The target was mycoredoxin from unclassified Caldilineaceae.

Target sequence: MSDQKDSQVVVYSTTWCPDCIMAKKVLDSMKVDYTDINIEQDPDAVETVLSINNGSRSVPTIVFADGSTLTEPSVVVLRNRIEELSLAG

Starting minibinder sequence: PSDEERIDELIRLLARMSPAKRERFLRRAEEFARRHLPDEVEHFVLMAGMALRIAARGGVPGMTPDMRRQLRRHPLKVRLLLRVAREVA

Predicted complex (target, then binder):
Amino acid sequence: MSDQKDSQVVVYSTTWCPDCIMAKKVLDSMKVDYTDINIEQDPDAVETVLSINNGSRSVPTIVFADGSTLTEPSVVVLRNRIEELSLAG
Amino acid sequence: PSDEERIDELIRLLARMSPAKRERFLRRAEEFARRHLPDEVEHFVLMAGMALRIAARGGVPGMTPDMRRQLRRHPLKVRLLLRVAREVA
Repeated sequence: MSDQKDSQVVVYSTTWCPDCIMAKKVLDSMKVDYTDINIEQDPDAVETVLSINNGSRSVPTIVFADGSTLTEPSVVVLRNRIEELSLAG
Repeated sequence: PSDEERIDELIRLLARMSPAKRERFLRRAEEFARRHLPDEVEHFVLMAGMALRIAARGGVPGMTPDMRRQLRRHPLKVRLLLRVAREVA
């Protein structure tokens, strides 16, 4: 099922994750539409994160509509990717 | 000491603190960040809070792999939090 409403940016996160909180603040400040998926009790989400990161449960892992990903990005790297993809609102 | 040993020591010190000392640790962490890390105050305080959450759950048994990965990604902040914890302890 294709769902355009949920798919521009997906953030895989956990509870009590300072890096995840900061990444979401960057997305919020730039008015990016994103879906937050907490992986802690979601085995399919864990498998996705492991697949992206070659077996590492690294969060935040951010998936963009063009299929590219960022894993544990700095604020600067995340902002640059959002601007490159013209996702700021 | 290794970055892993610093993480363990930080959690051990925090686990021995009374509730009053834990509140002072958070206050001192914020004061430290405002003086020495002005662009990263929020993240540093969130890291301090995560360390306290781990410690409140009984130290190492309360630390999830995801939480430990977060600490491991920020070794300088762990070193600075350890300095603050030692001053409060």

All structures and all verdicts on binding below came from computation, and none was measured in an experiment.

## Round 1: D66L and R73E

The swaps D66L and R73E altered two charged residues on the binder's fourth helix. D66 had formed a salt bridge with target R57, while R73 had paired with target D19 and E72. Predicted affinity fell sharply, and the starting design remained the parent. The variant could not be placed reliably on the target. A glutamate facing two acidic side chains would plausibly be repelled, although D66L may also have contributed.

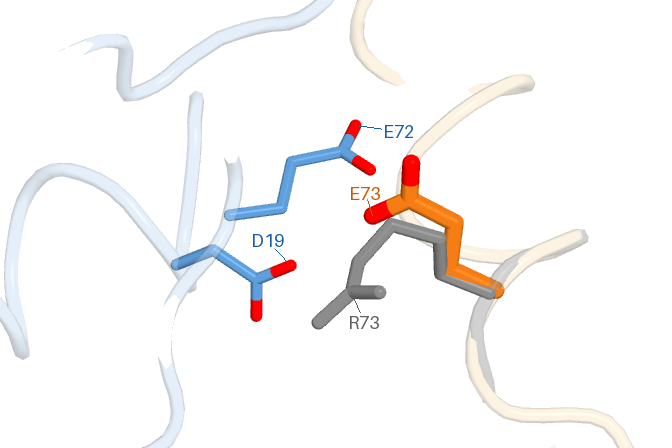
R73E near target D19 and E72, with the variant laid onto the earlier design's pose, the old side chain in gray, the new one in orange and target residues in blue. These views use one predicted model apiece and draw its polar contacts as dashes; only those that persist from model to model count as bonds in the text.

## Round 2: H43P, L46R and Q70W

This round combined H43P, L46R and Q70W. On the binder's third helix, H43 had touched target P18 and M22 and hydrogen-bonded to D19, and L46 had rested on P18 and I21. Q70, on the fourth, had lain against target C17, P18 and D19, bonding to the backbone of D19 and V59. Predicted binding was far weaker, and no dependable complex emerged. Each swap was a possible cause: proline disrupts helices, arginine brings charge to a nonpolar patch, and tryptophan needs more room than glutamine.

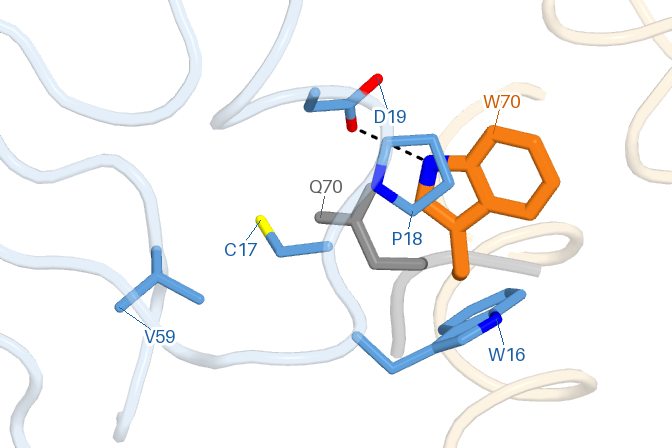
Q70W with target W16, C17, P18, D19 and V59.

## Round 3: L46F, M47F and D66S

L46F and M47F placed aromatic rings where both old side chains had touched target P18, and D66S replaced the partner of target R57. The combination was predicted to be severely damaging. Its binding arrangement was left uncertain, so no contacts could explain the result, though crowding around P18 was one possibility.

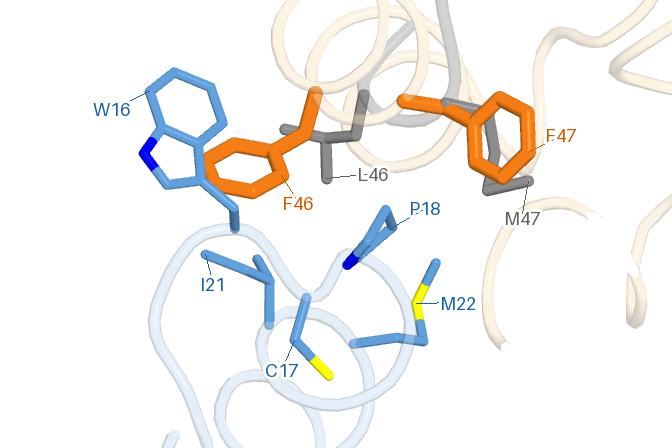
L46F and M47F beside target P18, I21 and M22.

## Round 4: M47F and D66Q

M47F returned alongside D66Q, again changing the contact with target P18 and the salt bridge to target R57. The pair was predicted to be tolerated, leaving the parent in place. F47 only grazed P18 and Q66 only grazed R57, while binder R69 gained a hydrogen bond to target S58 and a salt bridge with E72. Both old contacts therefore seemed dispensable, perhaps because R69 compensated, and M47F alone was unlikely to explain round 3.

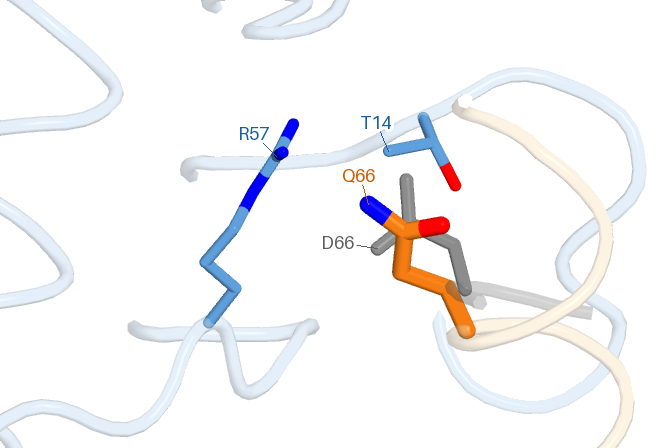
D66Q with target T14 and R57.

## Round 5: G49K and R53F

G49K and R53F lay one turn apart on the binder's third helix, where G49 had scarcely reached target W16 and R53 had leaned against it. Predicted affinity rose greatly, and this variant became the parent. K49, F53 and the unchanged M50 all met W16, and binder L46 reached target M22, although R73 lost its hydrogen bond to the backbone of target E72. A phenyl ring and the hydrocarbon stem of lysine probably covered the tryptophan better, but their separate contributions were not resolved.

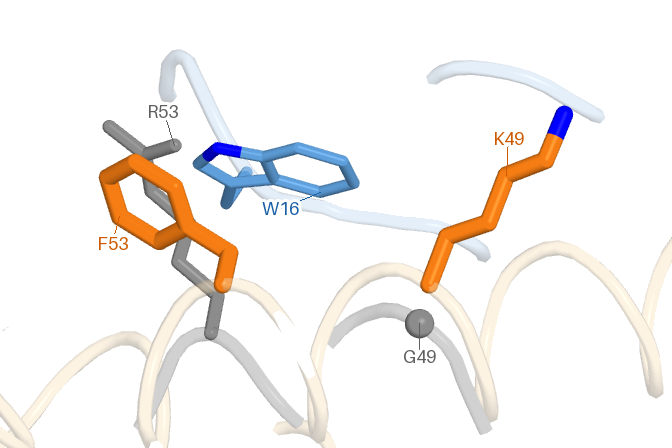
R53F and G49K around target W16.

## Round 6: E40A, M50L and P75R

The binder next received E40A, M50L and P75R. Only M50 had made steady contact, lying on target W16 and P18, while E40 sat in a loop and P75 in the fifth helix. The set was predicted to be advantageous, and all three swaps were carried forward. L50 kept both contacts, and A40 and R75 made none. Binder R69 traded its bond to the target R57 backbone for interactions with S58 and E72, and M67 left W16. Leucine may have fitted the nonpolar surface more snugly, but indirect effects of the other swaps could not be excluded.

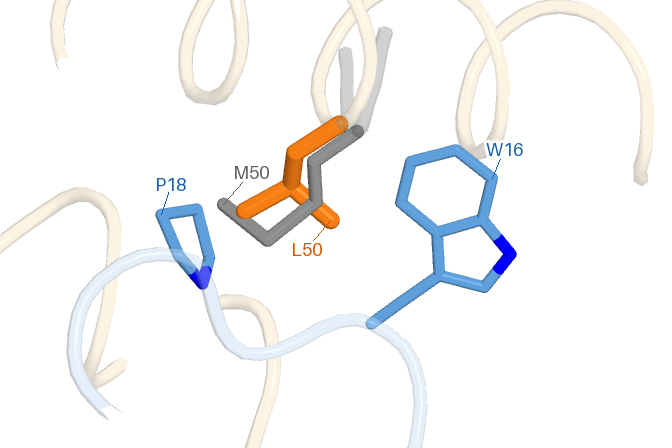
M50L with target W16 and P18.

## Round 7: R69H and Q70F

R69H and Q70F changed neighbors on the binder's fourth helix. R69 had engaged target S58 and E72, and Q70 had hydrogen-bonded to both the side chain and backbone of target D19. The result was a large predicted loss. H69 hardly reached its partners, while F70 lay against target W16, C17, P18 and D19 without hydrogen bonds. Covering D19 with a ring that could not satisfy its polar groups was a likely cost.

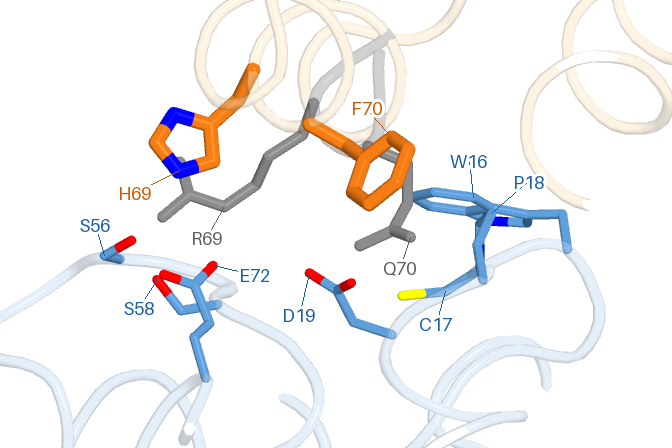
Q70F and R69H among target W16, P18, D19, S58 and E72.

## Round 8: P61E and R69H

R69H, at the contact with target S58 and E72, was now paired with P61E, in a binder loop with no lasting target contact. Predicted affinity was essentially unchanged, and the parent was retained. E61 stayed off the target, and H69 hydrogen-bonded to E72. A neutral polar contact apparently sufficed here, which pointed to Q70F as the main liability in round 7.

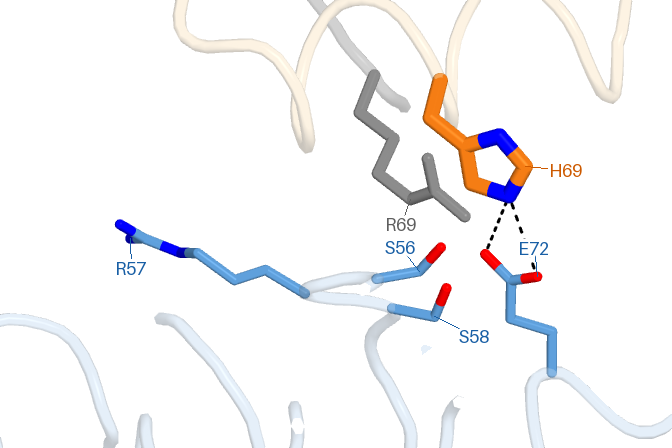
R69H with target S56, R57, S58 and E72.

## Round 9: D39E and R69H

D39E lengthened a binder loop residue that had no stable target partner, and R69H again replaced the arginine facing target S58 and E72. These swaps were predicted to be tolerated, and neither was adopted. H69 once more bonded to E72, and E39 made no steady contact. As in round 8, binder D66, M67 and Q70 picked up contacts with target W16, which may have offset the lost salt bridge.

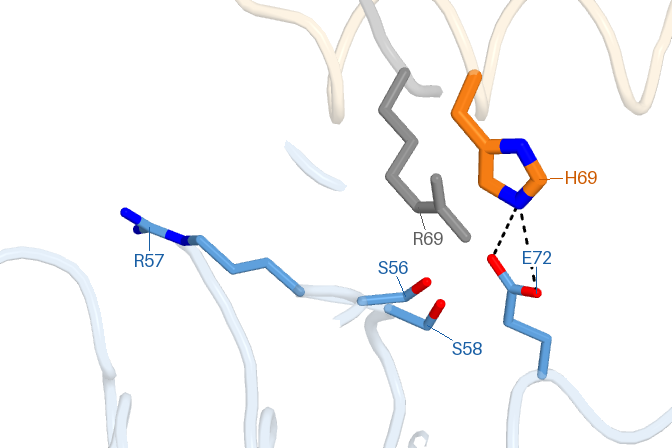
R69H facing target S58 and E72, with S56 and R57 also drawn.

## Round 10: K49N, D66L and R73Q

K49N, D66L and R73Q were introduced together. In this parent, K49 only brushed target W16, and D66 touched target T14 and paired with R57 while lying near the like-charged target E40. R73 bridged target D19 and E72 and again bonded to the E72 backbone. Predicted binding was much weaker. N49 had no steady partner, L66 lay on W16 and R57, and Q73 made only a glancing contact with E72. Since round 4 had tolerated a neutral residue at 66, removing the charge at 73 was the leading suspect.

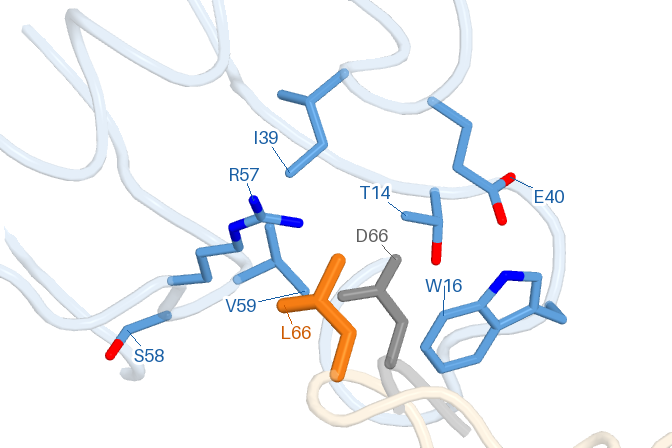
D66L among target T14, W16, E40 and R57.

## Round 11: L50V and Q70L

L50V shortened the side chain resting on target W16 and P18, and Q70L replaced the amide bonded to target D19. Predicted affinity was lower. V50 reached only P18, binder F53 also lost W16, and L70 touched W16 and P18 but made no hydrogen bonds. Both the loosened third-helix contact with the tryptophan and the missing bonds to D19 could have mattered.

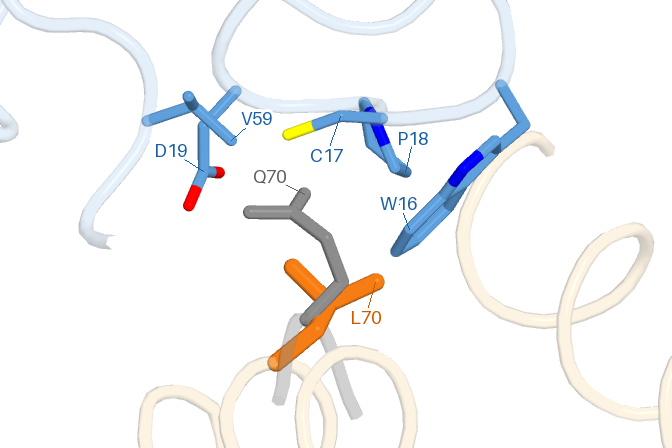
Q70L with target W16, C17, P18, D19 and V59.

## Round 12: E42I, L46I and R73V

The swaps were E42I, L46I and R73V. E42 had touched target M22 and formed a salt bridge with K25, L46 had covered target P18, I21 and M22, and R73 had paired with target D19 and E72. Predicted affinity fell steeply, and the modelling settled on no trustworthy placement. Removing charge pairs from both contacting helices offered one explanation, and the new beta-branched residues are also less favorable in helices.

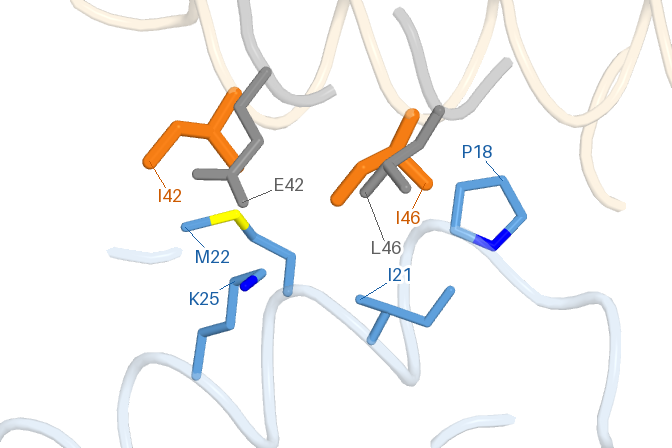
L46I and E42I near target P18, I21, M22 and K25.

## Round 13: Q70D and H74M

Q70D and H74M each replaced a hydrogen-bond partner of target D19, one on the binder's fourth helix and one in the loop after it. Together they were predicted to be highly damaging. No reliable bound structure was obtained, but the chemistry suggested a reason: aspartate would bring negative charge toward D19, and methionine could not donate the bond that histidine had.

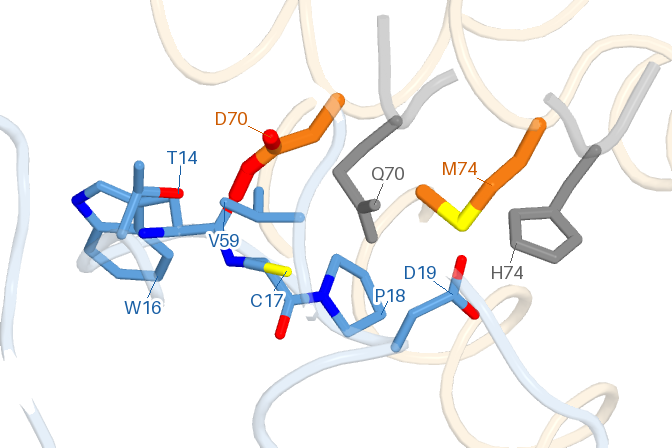
Q70D and H74M with target W16, C17, P18 and D19.

## Round 14: M47W and Q70K

M47W enlarged a residue touching target P18, while Q70K changed the glutamine lying along target C17, P18 and D19. The outcome was a predicted loss. W47 still met P18, and K70 formed salt bridges with target D19 and E72 and bonded to the V59 backbone. However, K70 gave up the contacts with C17, P18 and the D19 backbone. Complementary charge perhaps could not replace the fit of glutamine, although the bulk of W47 may have shared the blame.

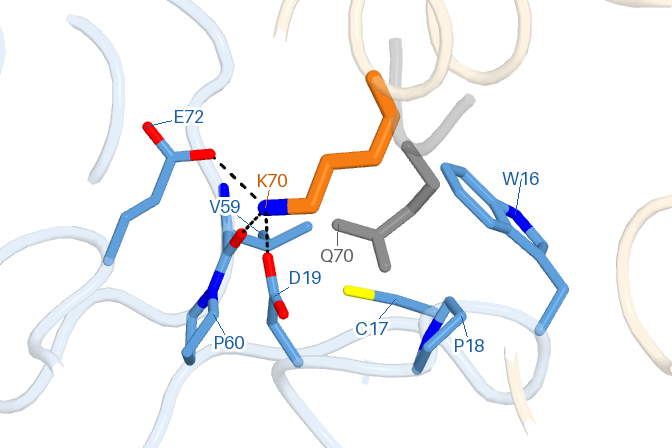
Q70K among target W16, D19, V59 and E72.

## Round 15: H43K and R69N

H43K replaced the histidine touching target P18, M22 and D19, and R69N shortened the side chain engaging target S58 and E72. Predicted affinity was far lower. K43 formed a salt bridge with D19 and kept M22 but lost P18, while N69 merely skimmed target R57. The histidine ring may have been needed against P18, or asparagine may have been unable to hold E72 as arginine and histidine could.

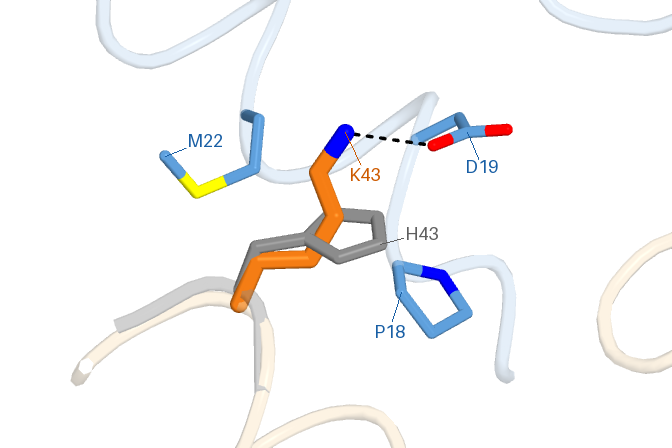
H43K with target P18, D19 and M22.

## Round 16: E42N and D66S

E42N and D66S neutralized the binder's partners for target K25 and R57, respectively. Predicted binding was markedly weaker. N42 held neither K25 nor M22, and S66 hydrogen-bonded to target T14 instead of pairing with R57. The tolerance of D66Q in round 4 made E42N the likelier cause, although serine at 66 had never appeared without other damaging candidates.

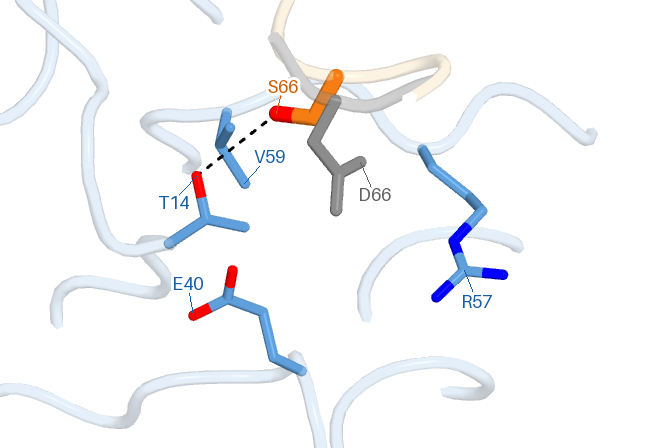
D66S with target T14, E40, R57 and V59.

## Round 17: K49R and R73K

K49R and R73K exchanged basic residues at the faint contact with target W16 and at the bridge to target D19 and E72. Predicted affinity held about level, so the parent stood. R49 had no steady contact, while K73 preserved both salt bridges without the backbone hydrogen bond. Positive charge at 73 thus appeared to matter more than arginine itself.

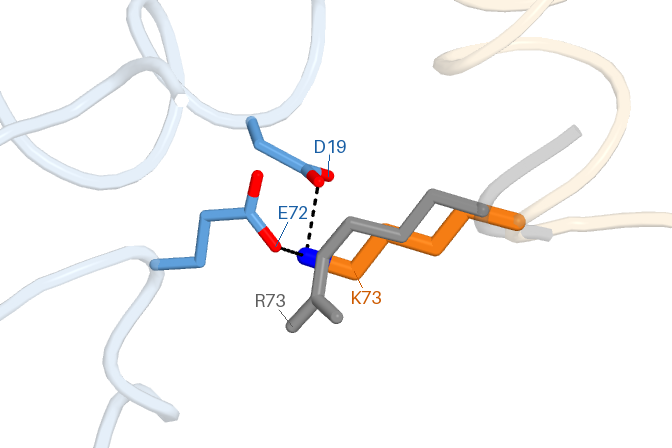
R73K with target D19 and E72.

## What the predictions favored

The best design came from round 6 and carried E40A, G49K, M50L, R53F and P75R. It had a confidently modelled interface and far stronger predicted binding than the start.

Final sequence: PSDEERIDELIRLLARMSPAKRERFLRRAEEFARRHLPDAVEHFVLMAKLALFIAARGGVPGMTPDMRRQLRRHRLKVRLLLRVAREVA

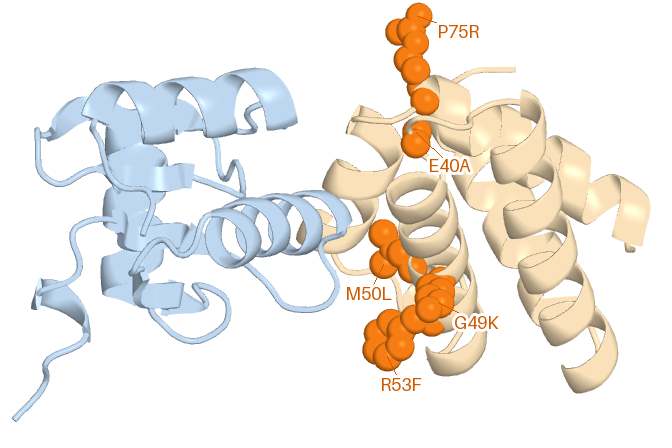
The final complex, with the target in pale blue, the binder in pale orange and side chains that differ from the start as orange spheres.

The predictions favored a nonpolar face on the binder's third helix: L46 against target P18, I21 and M22, L50 across W16 and P18, and F53 on W16. Both predicted gains included swaps beside W16, though no single swap was isolated. On the same helix, they favored acidic E42 opposite target K25 and H43 against P18 and D19.

Around target D19 and E72, they favored polar partners: glutamine at binder position 70, arginine or lysine at 73, histidine at 74, and arginine or histidine at 69. Positions 47, 49 and 66 allowed some variation. The changes to avoid, judged from combined swaps, were replacing Q70 even with a complementary charge, removing the charge at 42 or 73, disturbing H43 or L46, shortening L50, and bringing acidic side chains toward target D19.